Researcher: Our antibody Fv covers a surface of a tail assembly chaperone made of helices, short strands and the loop between those strands.

The target sequence is: MTNKMPWLREEKSDFVTLYGVKIHYKKLSYGEQRKIADKATITDKLGRPVKQDVTLAMTLQVVNSITEWELTDREGKVLPISVDTFDNVLDADFVGEIIEVIHPNIDAGVAEGEKKE

The starting design is: VH: QVQLPESGPRLVKPSETLSLTCSVSGEPIILGIHMWTWIRQHPGKGLEWIGNIFDPDIIDYSPSLKTRLTISIDTSKNQFYLRLNSATAADTAVYYCARDGSDDDDSDGGGYALDVWGQGTTVTVSS VL: DIVMTQSPLSLPVTPGEPASISCRSSQSLYFFLLFTKLDWYLQKPGQSPQLLIYLISNRASGVPDRFSGSGSGTYFTLKISRVEAEDVGVYYCMQSLYDPDTFGQGTKVEIK

Co-folded model of the target and the binder:
Amino acid sequence: MTNKMPWLREEKSDFVTLYGVKIHYKKLSYGEQRKIADKATITDKLGRPVKQDVTLAMTLQVVNSITEWELTDREGKVLPISVDTFDNVLDADFVGEIIEVIHPNIDAGVAEGEKKE
Amino acid sequence: QVQLPESGPRLVKPSETLSLTCSVSGEPIILGIHMWTWIRQHPGKGLEWIGNIFDPDIIDYSPSLKTRLTISIDTSKNQFYLRLNSATAADTAVYYCARDGSDDDDSDGGGYALDVWGQGTTVTVSS
Amino acid sequence: DIVMTQSPLSLPVTPGEPASISCRSSQSLYFFLLFTKLDWYLQKPGQSPQLLIYLISNRASGVPDRFSGSGSGTYFTLKISRVEAEDVGVYYCMQSLYDPDTFGQGTKVEIK
């Protein structure tokens, strides 16, 4: 399949299955990525960056890329897709598995040195 | 010209608290401008980051020391502090304070790197 | 924790010749739209560390242009184009992108 207009953003969705549960996700737009970077950056009173919370940035990227999932509480109610769910509801090891599986697919790993054709 | 002299006891007994002061001279401490940082160096070894303080609500600690470690800041005295409880021989080191900033060497620095370091103070933990 | 691995750990040099020190991180220090906080410090004998290079390739104020930094991802290099006697000491790389901040183990540069 040939992309005739590679300068335009393509809306693509995909999914992964973990422990029999589907998690659907999409790539983030540049605008979404920019807002995430802003939220993960501590700035001084003059607006200059002094510290970056990469773990928060990665969590926000994954949470904002997830469009729907089958994860439920003990009563079968679908959990909200949010940072609060990642921080306070999901098992920490399972959070790590979600990030490890999804993050490479939304990041594309193409930023530096090499471009895909 | 910013200087960061460290001070405190040179000898600390095991199980006691190691307490150090970094006195900032040449500029006032203004909360929310710099990451004020503690680094240590064990005898014959490399550098180890201990923690930093940006303001009283934003403090980072090394995970290996976190349960024993308190870092605080007092702008009225122009000082920030290291407190390490339950000292052991493994805490024997040279302790440095440092400030993040820019290569412009002024008060508008960002969090790019540790551009000012104290001269270091040796603390020995021994009976 | 990010492990920063320096090579070589000991680097005897002849004055006037080039030197190169590498620093490899246990995971990539690239994150889209964030700064790659990879810095280099020099600790001369009997002195406190001093900043040489910040953000991979920027020389700190007062650092001679014979010092240069480069790299990306997991691999970073500090180069000295012509070593001078005053350049002896231990060189450390440091990453401060992931908590906790971590240093490499150091590279001792000395005149042979």
């Amino acid at each position: 399949m040939t992309n005739k207009m590679p300068w335009l953003r393509e809306e693509k969705s995909d999914f992964v299955t973990l422990y029999g549960v589907k998690i659907h996700y999409k790539k983030l737009s540049y605008g979404e990525q920019r807002k995430i970077a802003d939220k993960a950056t501590i700035t001084d009173k003059l607006g200059r960056p002094v510290k970056q919370d990469v773990t928060l940035a990665m969590t926000l990227q994954v949470v904002n890329s997830i469009t729907e999932w089958e994860l439920t509480d003990r009563e079968g109610k679908v959990l909200p897709i949010s940072v609060d769910t990642f921080d306070n509801v999901l098992d920490a090891d399972f959070v790590g598995e979600i990030i490890e599986v999804i993050h490479p697919n939304i990041d594309a790993g193409v930023a530096e040195g090499e471009k895909k054709e | 010209q910013v200087q960061l002299p460290e001070s405190g006891p040179r000898l600390v007994k095991p199980s006691e608290t190691l307490s150090l002061t970094c006195s900032v001279s040449g500029e006032p401490i203004i909360l929310g401008i710099h990451m004020w940082t503690w680094i240590r160096q064990h005898p014959g070894k490399g550098l180890e980051w201990i923690g930093n303080i940006f303001d009283p609500d934003i403090i980072d600690y090394s995970p290996s020391l976190k349960t024993r470690l308190t870092i605080s800041i007092d702008t009225s005295k122009n000082q920030f502090y290291l407190r390490l409880n339950s000292a052991t021989a493994a805490d024997t080191a040279v302790y440095y304070c440092a400030r993040d900033g820019s290569d412009d060497d002024d008060s508008d620095g960002g969090g790019y790197a540790l551009d000012v370091w104290g001269q270091g103070t040796t603390v020995t933990v021994s009976s | 924790d990010i492990v920063m691995t320096q090579s070589p750990l000991s680097l005897p040099v002849t004055p006037g010749e080039p030197a190169s020190i590498s620093c490899r991180s246990s995971q990539s220090l690239y994150f889209f739209l964030l700064f790659t906080k990879l810095d280099w410090y020099l600790q001369k004998p009997g002195q406190s560390p001093q900043l040489l290079i910040y953000l991979i390739s920027n020389r700190a104020s007062g650092v001679p242009d014979r010092f240069s930094g480069s790299g990306s991802g997991t691999y970073f290099t500090l180069k000295i184009s012509r070593v001078e006697a005053e350049d002896v000491g231990v060189y450390y790389c440091m990453q401060s992108l992931y908590d906790p901040d971590t240093f490499g183990q150091g590279t001792k540069v000395e005149i042979k």

How do they meet?

Modeller: The structures and binding effects here are all computed predictions, with no experimental measurements behind them. Numbering is sequential along each chain, not an antibody scheme; residues marked VH or VL are the binder's, and the rest are the target's. A hydrophobic stretch of CDR-L1 lies against the helices, around Tyr30, Ala37 and Val54. CDR-H2 covers Ile42 and Val50, while VH Asp60 and VL Asp99 form salt bridges with Lys51. The reference is the best design so far, initially this one.

Researcher: The first trial changes VH serine 107 to glutamate, in CDR-H3. The serine only grazes Arg48. Is the variant predicted to bind more tightly than the reference?

Modeller: No, about as tightly. The glutamate finds no lasting partner, though VH Ser102 gains a backbone hydrogen bond to Arg48. The mutation is not kept.

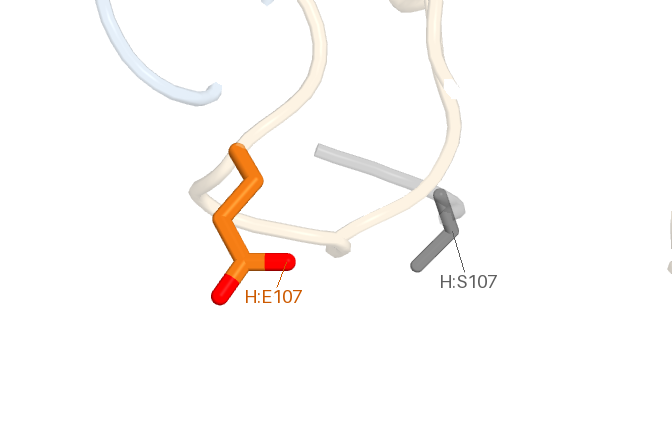
VH serine 107 to glutamate, overlaid, with the old side chain gray and the new orange; target residues, blue elsewhere, are too distant to draw. Throughout, dashed lines are the polar contacts of just the one model drawn; only those that persist from model to model count as bonds in the text.

Researcher: Next door, VH aspartate 108 has no steady target contact. Does changing it to glutamate strengthen, weaken or preserve binding?

Modeller: Preserves it, by this prediction. The longer acid also fails to engage the target, and the reference stands.

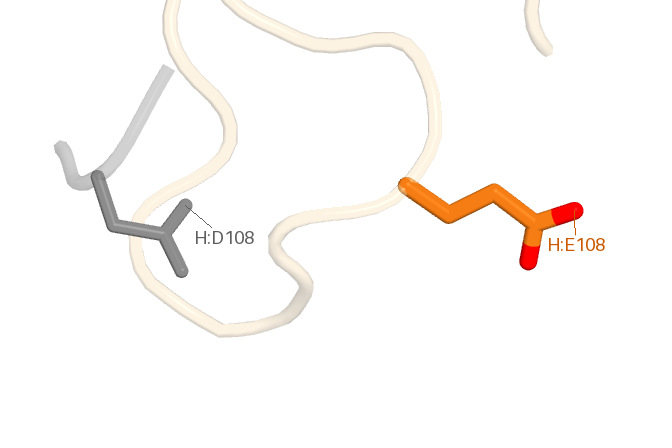
VH aspartate 108 to glutamate, overlaid, with no target residue near enough to draw.

Researcher: In CDR-L3, take VL leucine 97 to phenylalanine. The leucine rests against Val54. Has predicted binding improved over the reference?

Modeller: Yes, greatly, and this becomes the reference. The phenylalanine still touches Val54. Its broader ring may fill the space there better, but the contacts alone do not explain so large a gain.

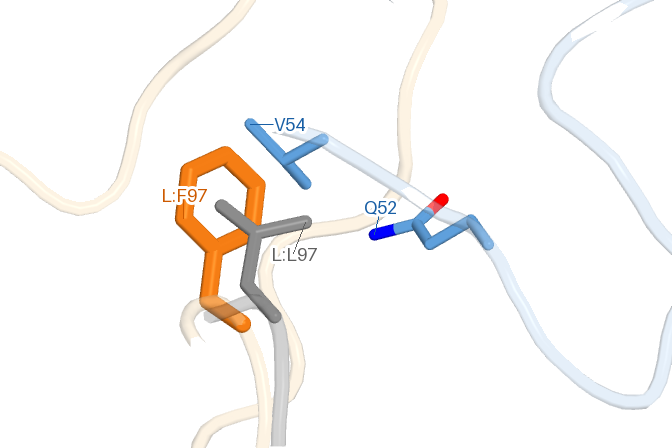
VL leucine 97 to phenylalanine, with target Gln52 and Val54.

Researcher: In CDR-L1, VL leucine 33 lies against Tyr30, Gln33, Arg34 and Ala37. If we swap in valine, does the modelled hold change?

Modeller: Yes, it loosens sharply, so leucine stays. Valine keeps Gln33 and Ala37 but loses Tyr30 and Arg34, and VL Phe35 comes away from Pro49. Valine is probably too short to span this helical patch.

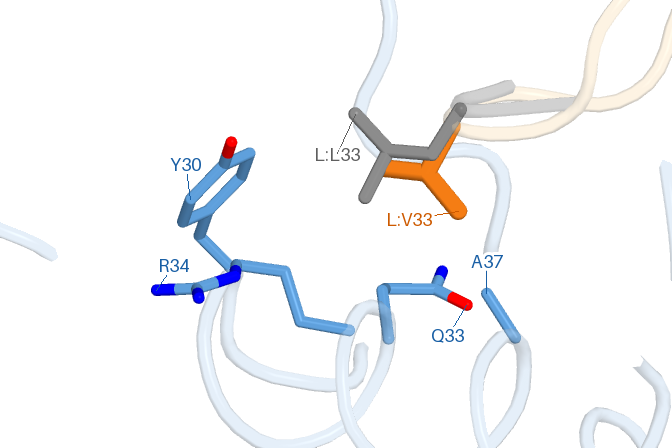
VL leucine 33 to valine, with target Tyr30, Gln33, Arg34 and Ala37.

Researcher: Now VH isoleucine 33 to lysine, with VL phenylalanine 35 to leucine. The isoleucine, in CDR-H1, brushes Asp44, Arg48 and Val50. The phenylalanine touches Pro49 and Gln52, and its backbone hydrogen-bonds to Gln52. Is tighter binding expected?

Modeller: No, about the same, and neither is kept. The lysine has no stable contact. The leucine loses the packing against Gln52 but retains Pro49 and the hydrogen bond, which may suffice.

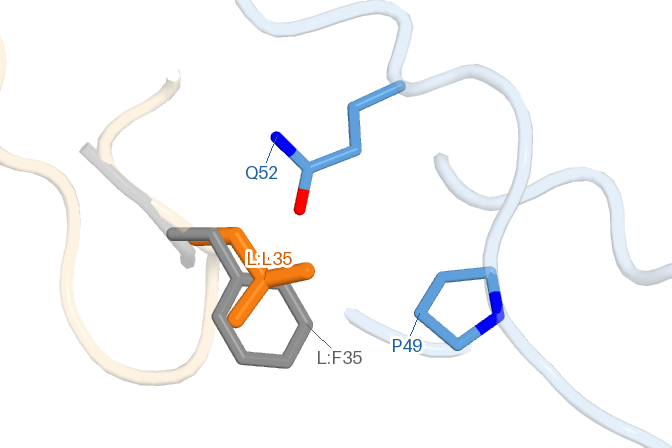
VL phenylalanine 35 to leucine, with target Pro49 and Gln52.

Researcher: What is your estimate for VL tyrosine 98 to arginine? This CDR-L3 tyrosine sits against Val54 and Met58.

Modeller: Predicted binding is preserved, leaving the reference unchanged. Arginine keeps both contacts, plausibly through its hydrocarbon stem, and adds a hydrogen bond to Thr55 without evident benefit.

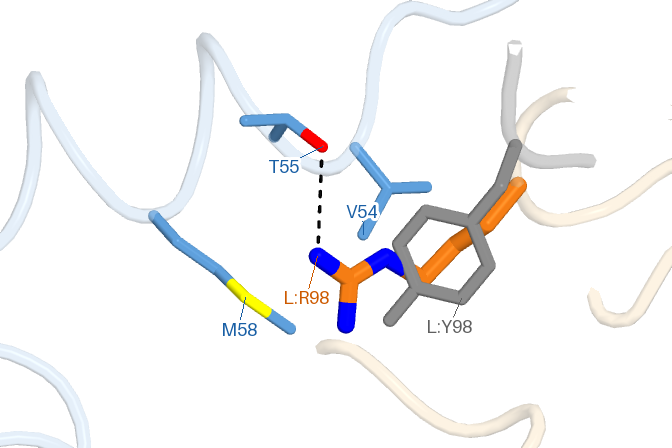
VL tyrosine 98 to arginine, with target Val54, Thr55 and Met58.

Researcher: In CDR-H3, VH tyrosine 112 touches Val50. Does changing it to phenylalanine improve computed binding?

Modeller: No, it is on a par, so tyrosine stays. The ring now meets Pro49 instead, and the hydroxyl seems dispensable in this setting.

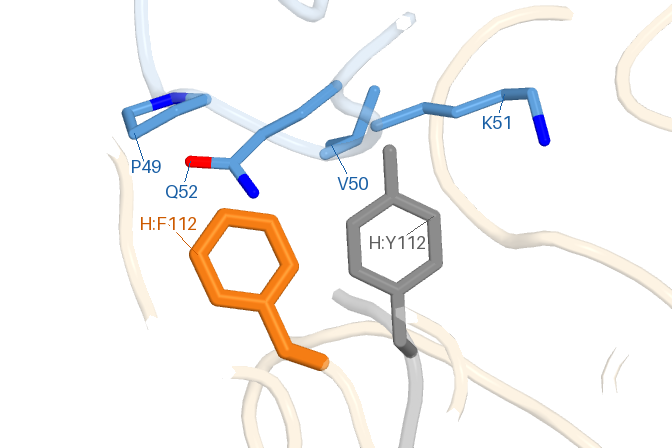
VH tyrosine 112 to phenylalanine, with target Pro49, Val50, Lys51 and Gln52.

Researcher: Suppose we pair VL tyrosine 30 to methionine with VL leucine 33 to valine. The tyrosine has no steady contact in the reference; the leucine covers Tyr30, Gln33, Arg34 and Ala37 on the target. Does the hold differ?

Modeller: Yes, it is predicted to be far weaker, and both are dropped. The variant cannot be placed reliably on the target, so its contacts are unknown. The valine is the likely cause, since it does harm alone, while the methionine's share is unclear.

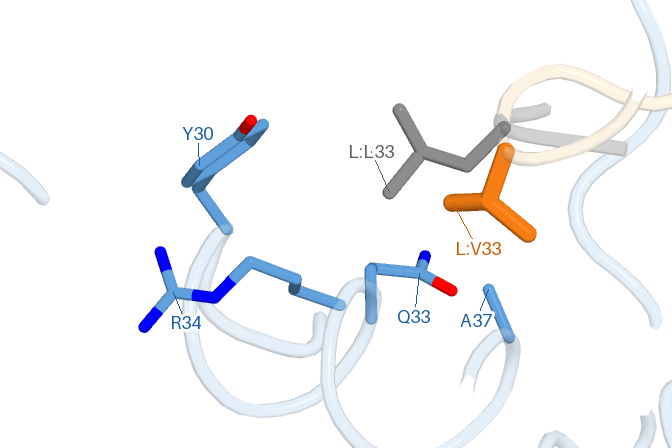
VL leucine 33 to valine, laid onto the earlier pose, with target Tyr30, Gln33, Arg34 and Ala37.

Researcher: Next comes VH isoleucine 33 to glutamate, with VH serine 102 to arginine. The isoleucine skims Asp44, Arg48 and Val50; the CDR-H3 serine has no regular partner. Is the pair predicted to bind more tightly?

Modeller: Yes, more tightly, and both enter the reference. The glutamate only grazes Asp44, while the arginine lies against Arg48 despite their like charges. VH Tyr112 gains a hydrogen bond to Asp44, and VL Phe32 reaches Gly109. Arginines can stack, which may help, but neither mutation can be credited separately.

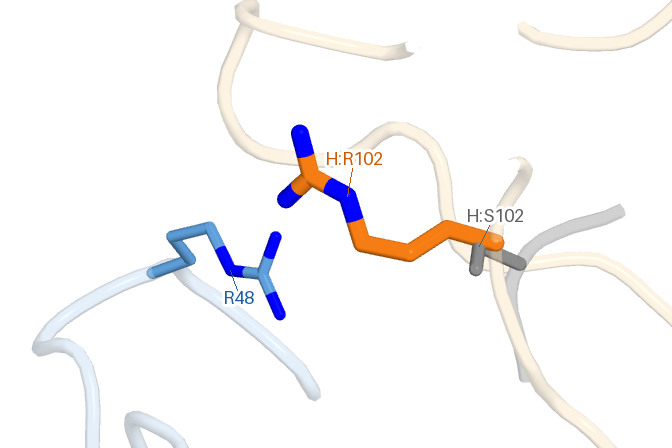
VH serine 102 to arginine, with target Arg48.

Researcher: Does VL leucine 33 to phenylalanine strengthen, weaken or preserve binding? The leucine now contacts Tyr30, Gln33 and Arg34.

Modeller: Weakens it, by this prediction, so leucine stays. The ring keeps those partners and adds Ala37, but neighbouring VL Phe32 loses Tyr30 and Gly109. With valine also unfavorable, the site seems to need leucine's shape as well as its hydrophobicity.

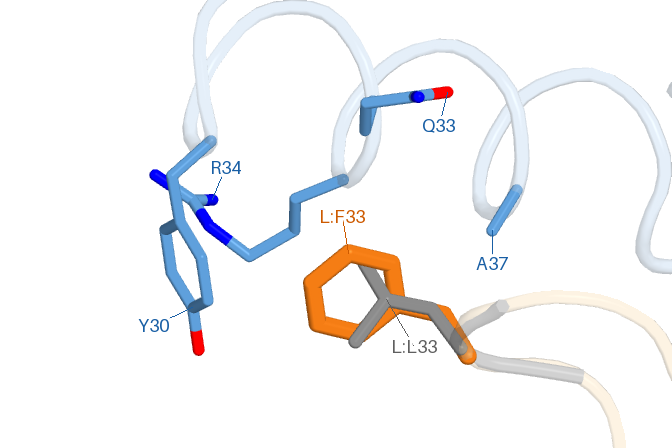
VL leucine 33 to phenylalanine, with target Tyr30, Gln33, Arg34 and Ala37.

Researcher: Consider VL phenylalanine 35 to leucine alone. The phenylalanine meets Pro49 and Gln52, with its backbone bond to Gln52. Has modelled binding improved?

Modeller: No, it is level, and the reference stands. Pro49 and the hydrogen bond persist, while the Gln52 packing goes and VL Phe32 leaves Gly109. A backbone bond needs no aromatic ring, which may explain the tolerance.

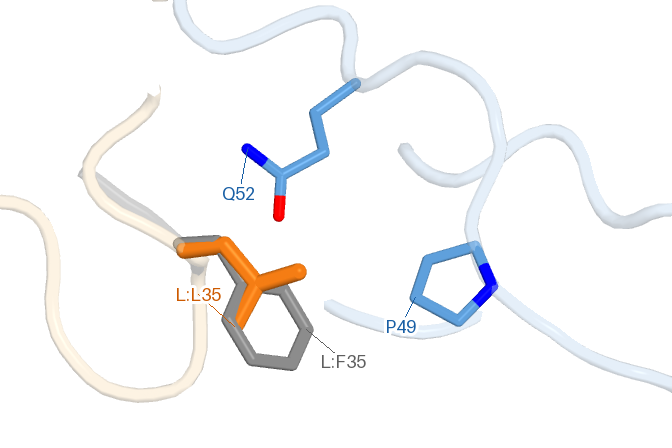
VL phenylalanine 35 to leucine, with target Pro49 and Gln52.

Researcher: What about VL leucine 33 to serine, with VL phenylalanine 35 to isoleucine? The leucine touches Tyr30, Gln33 and Arg34, the phenylalanine Pro49 and Gln52. Does the predicted hold change?

Modeller: Yes, it is much weaker, and neither is kept. Serine merely brushes Ala37, and isoleucine retains only the backbone bond to Gln52. VH Phe54 loses Ile42, VL Phe31 loses Val54 and VL Phe32 loses Gly109, although VH Arg102 gains a hydrogen bond to the Pro49 backbone. A small polar serine probably leaves the helix uncovered, but the isoleucine may contribute too.

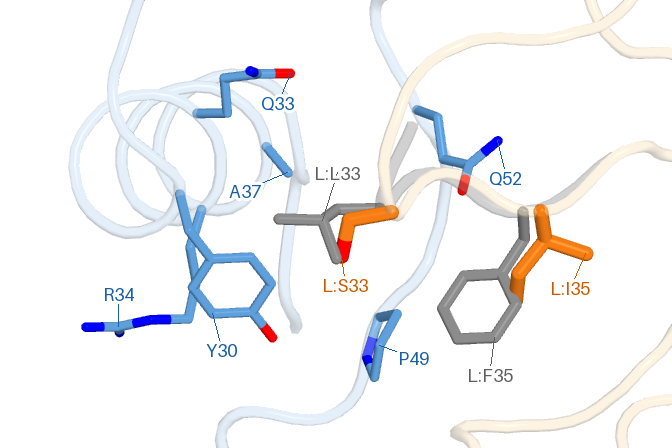
VL leucine 33 to serine and phenylalanine 35 to isoleucine, with target Tyr30, Gln33, Arg34, Ala37, Pro49 and Gln52.

Researcher: In CDR-H2, VH isoleucine 58 rests on Ile42. Is changing it to phenylalanine expected to tighten binding?

Modeller: No, it is about as tight, so isoleucine stays. The ring keeps Ile42 and reaches Lys51, while VL Phe32 loses Gly109, perhaps an even trade.

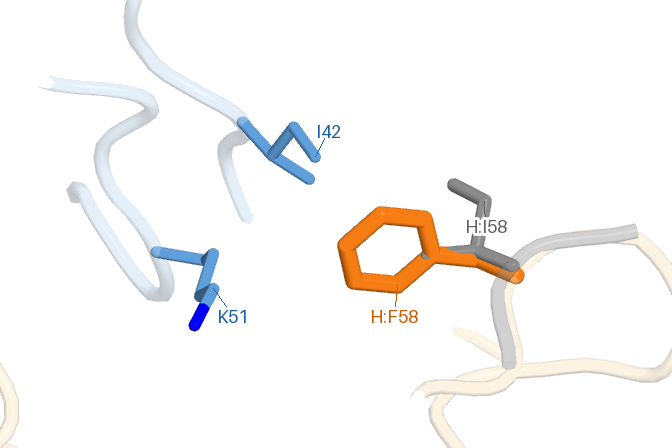
VH isoleucine 58 to phenylalanine, with target Ile42 and Lys51.

Researcher: What is your estimate for VH phenylalanine 54 to tyrosine, with VH glycine 110 to proline? The CDR-H2 ring covers Ile42 and Val50; the CDR-H3 glycine grazes Pro49.

Modeller: Computed binding is preserved, and neither is adopted. Tyrosine keeps Val50 but loses Ile42, while proline settles against Pro49, possibly compensating.

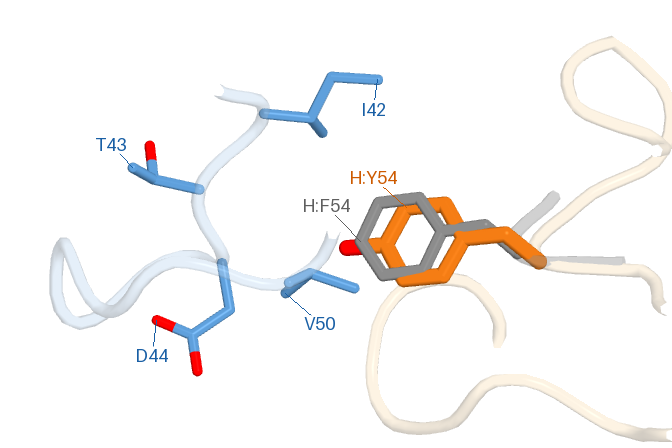
VH phenylalanine 54 to tyrosine, with target Ile42, Thr43, Asp44 and Val50.

Researcher: VH glycine 109 also just brushes Pro49. Does changing it to serine improve predicted binding?

Modeller: No, it is on a par, so glycine stays. The serine has no persistent contact, and VL Phe32 loses target Gly109, suggesting that neither contact matters much.

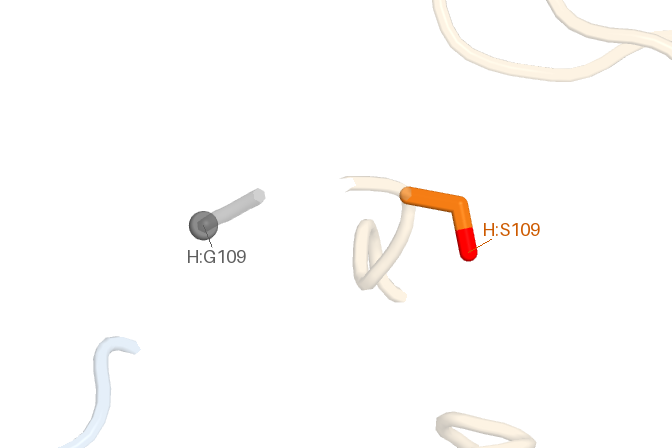
VH glycine 109 to serine, overlaid, with no target residue near enough to draw.

Researcher: With VH phenylalanine 54 to tyrosine alone, where the ring covers Ile42 and Val50, does the modelled hold differ?

Modeller: Not really, and the reference stands. Tyrosine keeps both contacts and hydrogen-bonds to the Thr43 backbone, while VL Phe35 loses its packing against Gln52. The new bond may only repay the cost of taking the hydroxyl out of water.

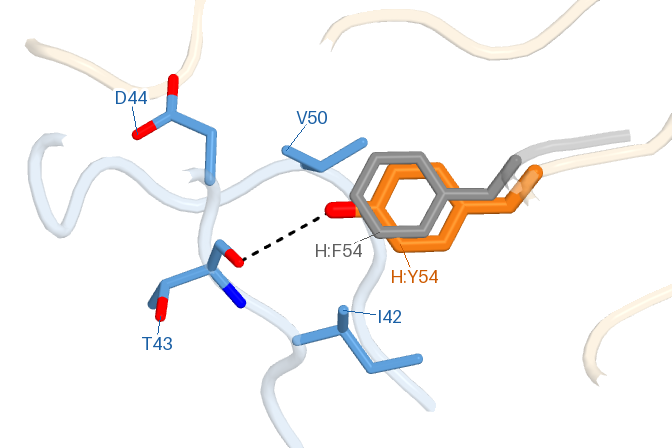
VH phenylalanine 54 to tyrosine, with target Ile42, Thr43, Asp44 and Val50.

Researcher: Which design is best overall?

Modeller: The one combining VL leucine 97 to phenylalanine, VH isoleucine 33 to glutamate and VH serine 102 to arginine. It is predicted to bind far better than the start, with moderate confidence in the modelled interface.

Its sequence is: VH: QVQLPESGPRLVKPSETLSLTCSVSGEPIILGEHMWTWIRQHPGKGLEWIGNIFDPDIIDYSPSLKTRLTISIDTSKNQFYLRLNSATAADTAVYYCARDGRDDDDSDGGGYALDVWGQGTTVTVSS VL: DIVMTQSPLSLPVTPGEPASISCRSSQSLYFFLLFTKLDWYLQKPGQSPQLLIYLISNRASGVPDRFSGSGSGTYFTLKISRVEAEDVGVYYCMQSFYDPDTFGQGTKVEIK

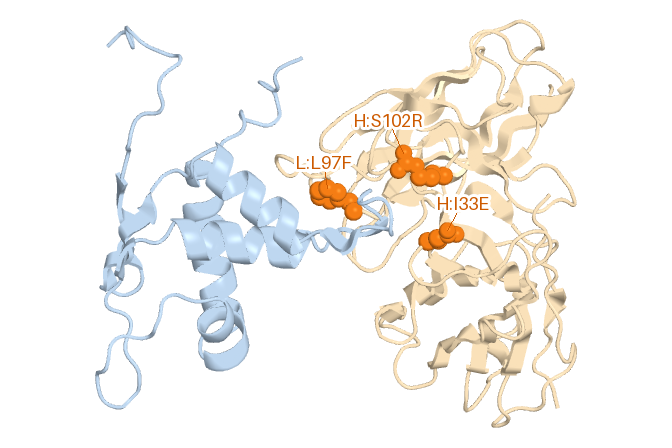
The final complex, with the target pale blue, the binder pale orange and the mutated side chains as orange spheres.

Researcher: So what does this target want from a binder?

Modeller: The predictions favor hydrophobic cover of the helices by VL Phe31, Phe32, Leu33 and Leu34, with phenylalanine at VL 97 against Val54. Along the strands, the best design keeps VH Phe54 and Ile58 on Ile42, the backbone of VL 35 bonded to Gln52, and the acids VH Asp60 and VL Asp99 at Lys51, though those acids are never varied. Near the loop bearing Asp44 and Arg48, VH Glu33 and Arg102 are favored as a pair.

Extra hydrogen bonds from VL 98 or VH 54 bring no predicted gain, nor do the mutations at VH 107 to 110. Above all, the predictions favor keeping leucine at VL 33, and avoiding the shorter or bulkier side chains tried there.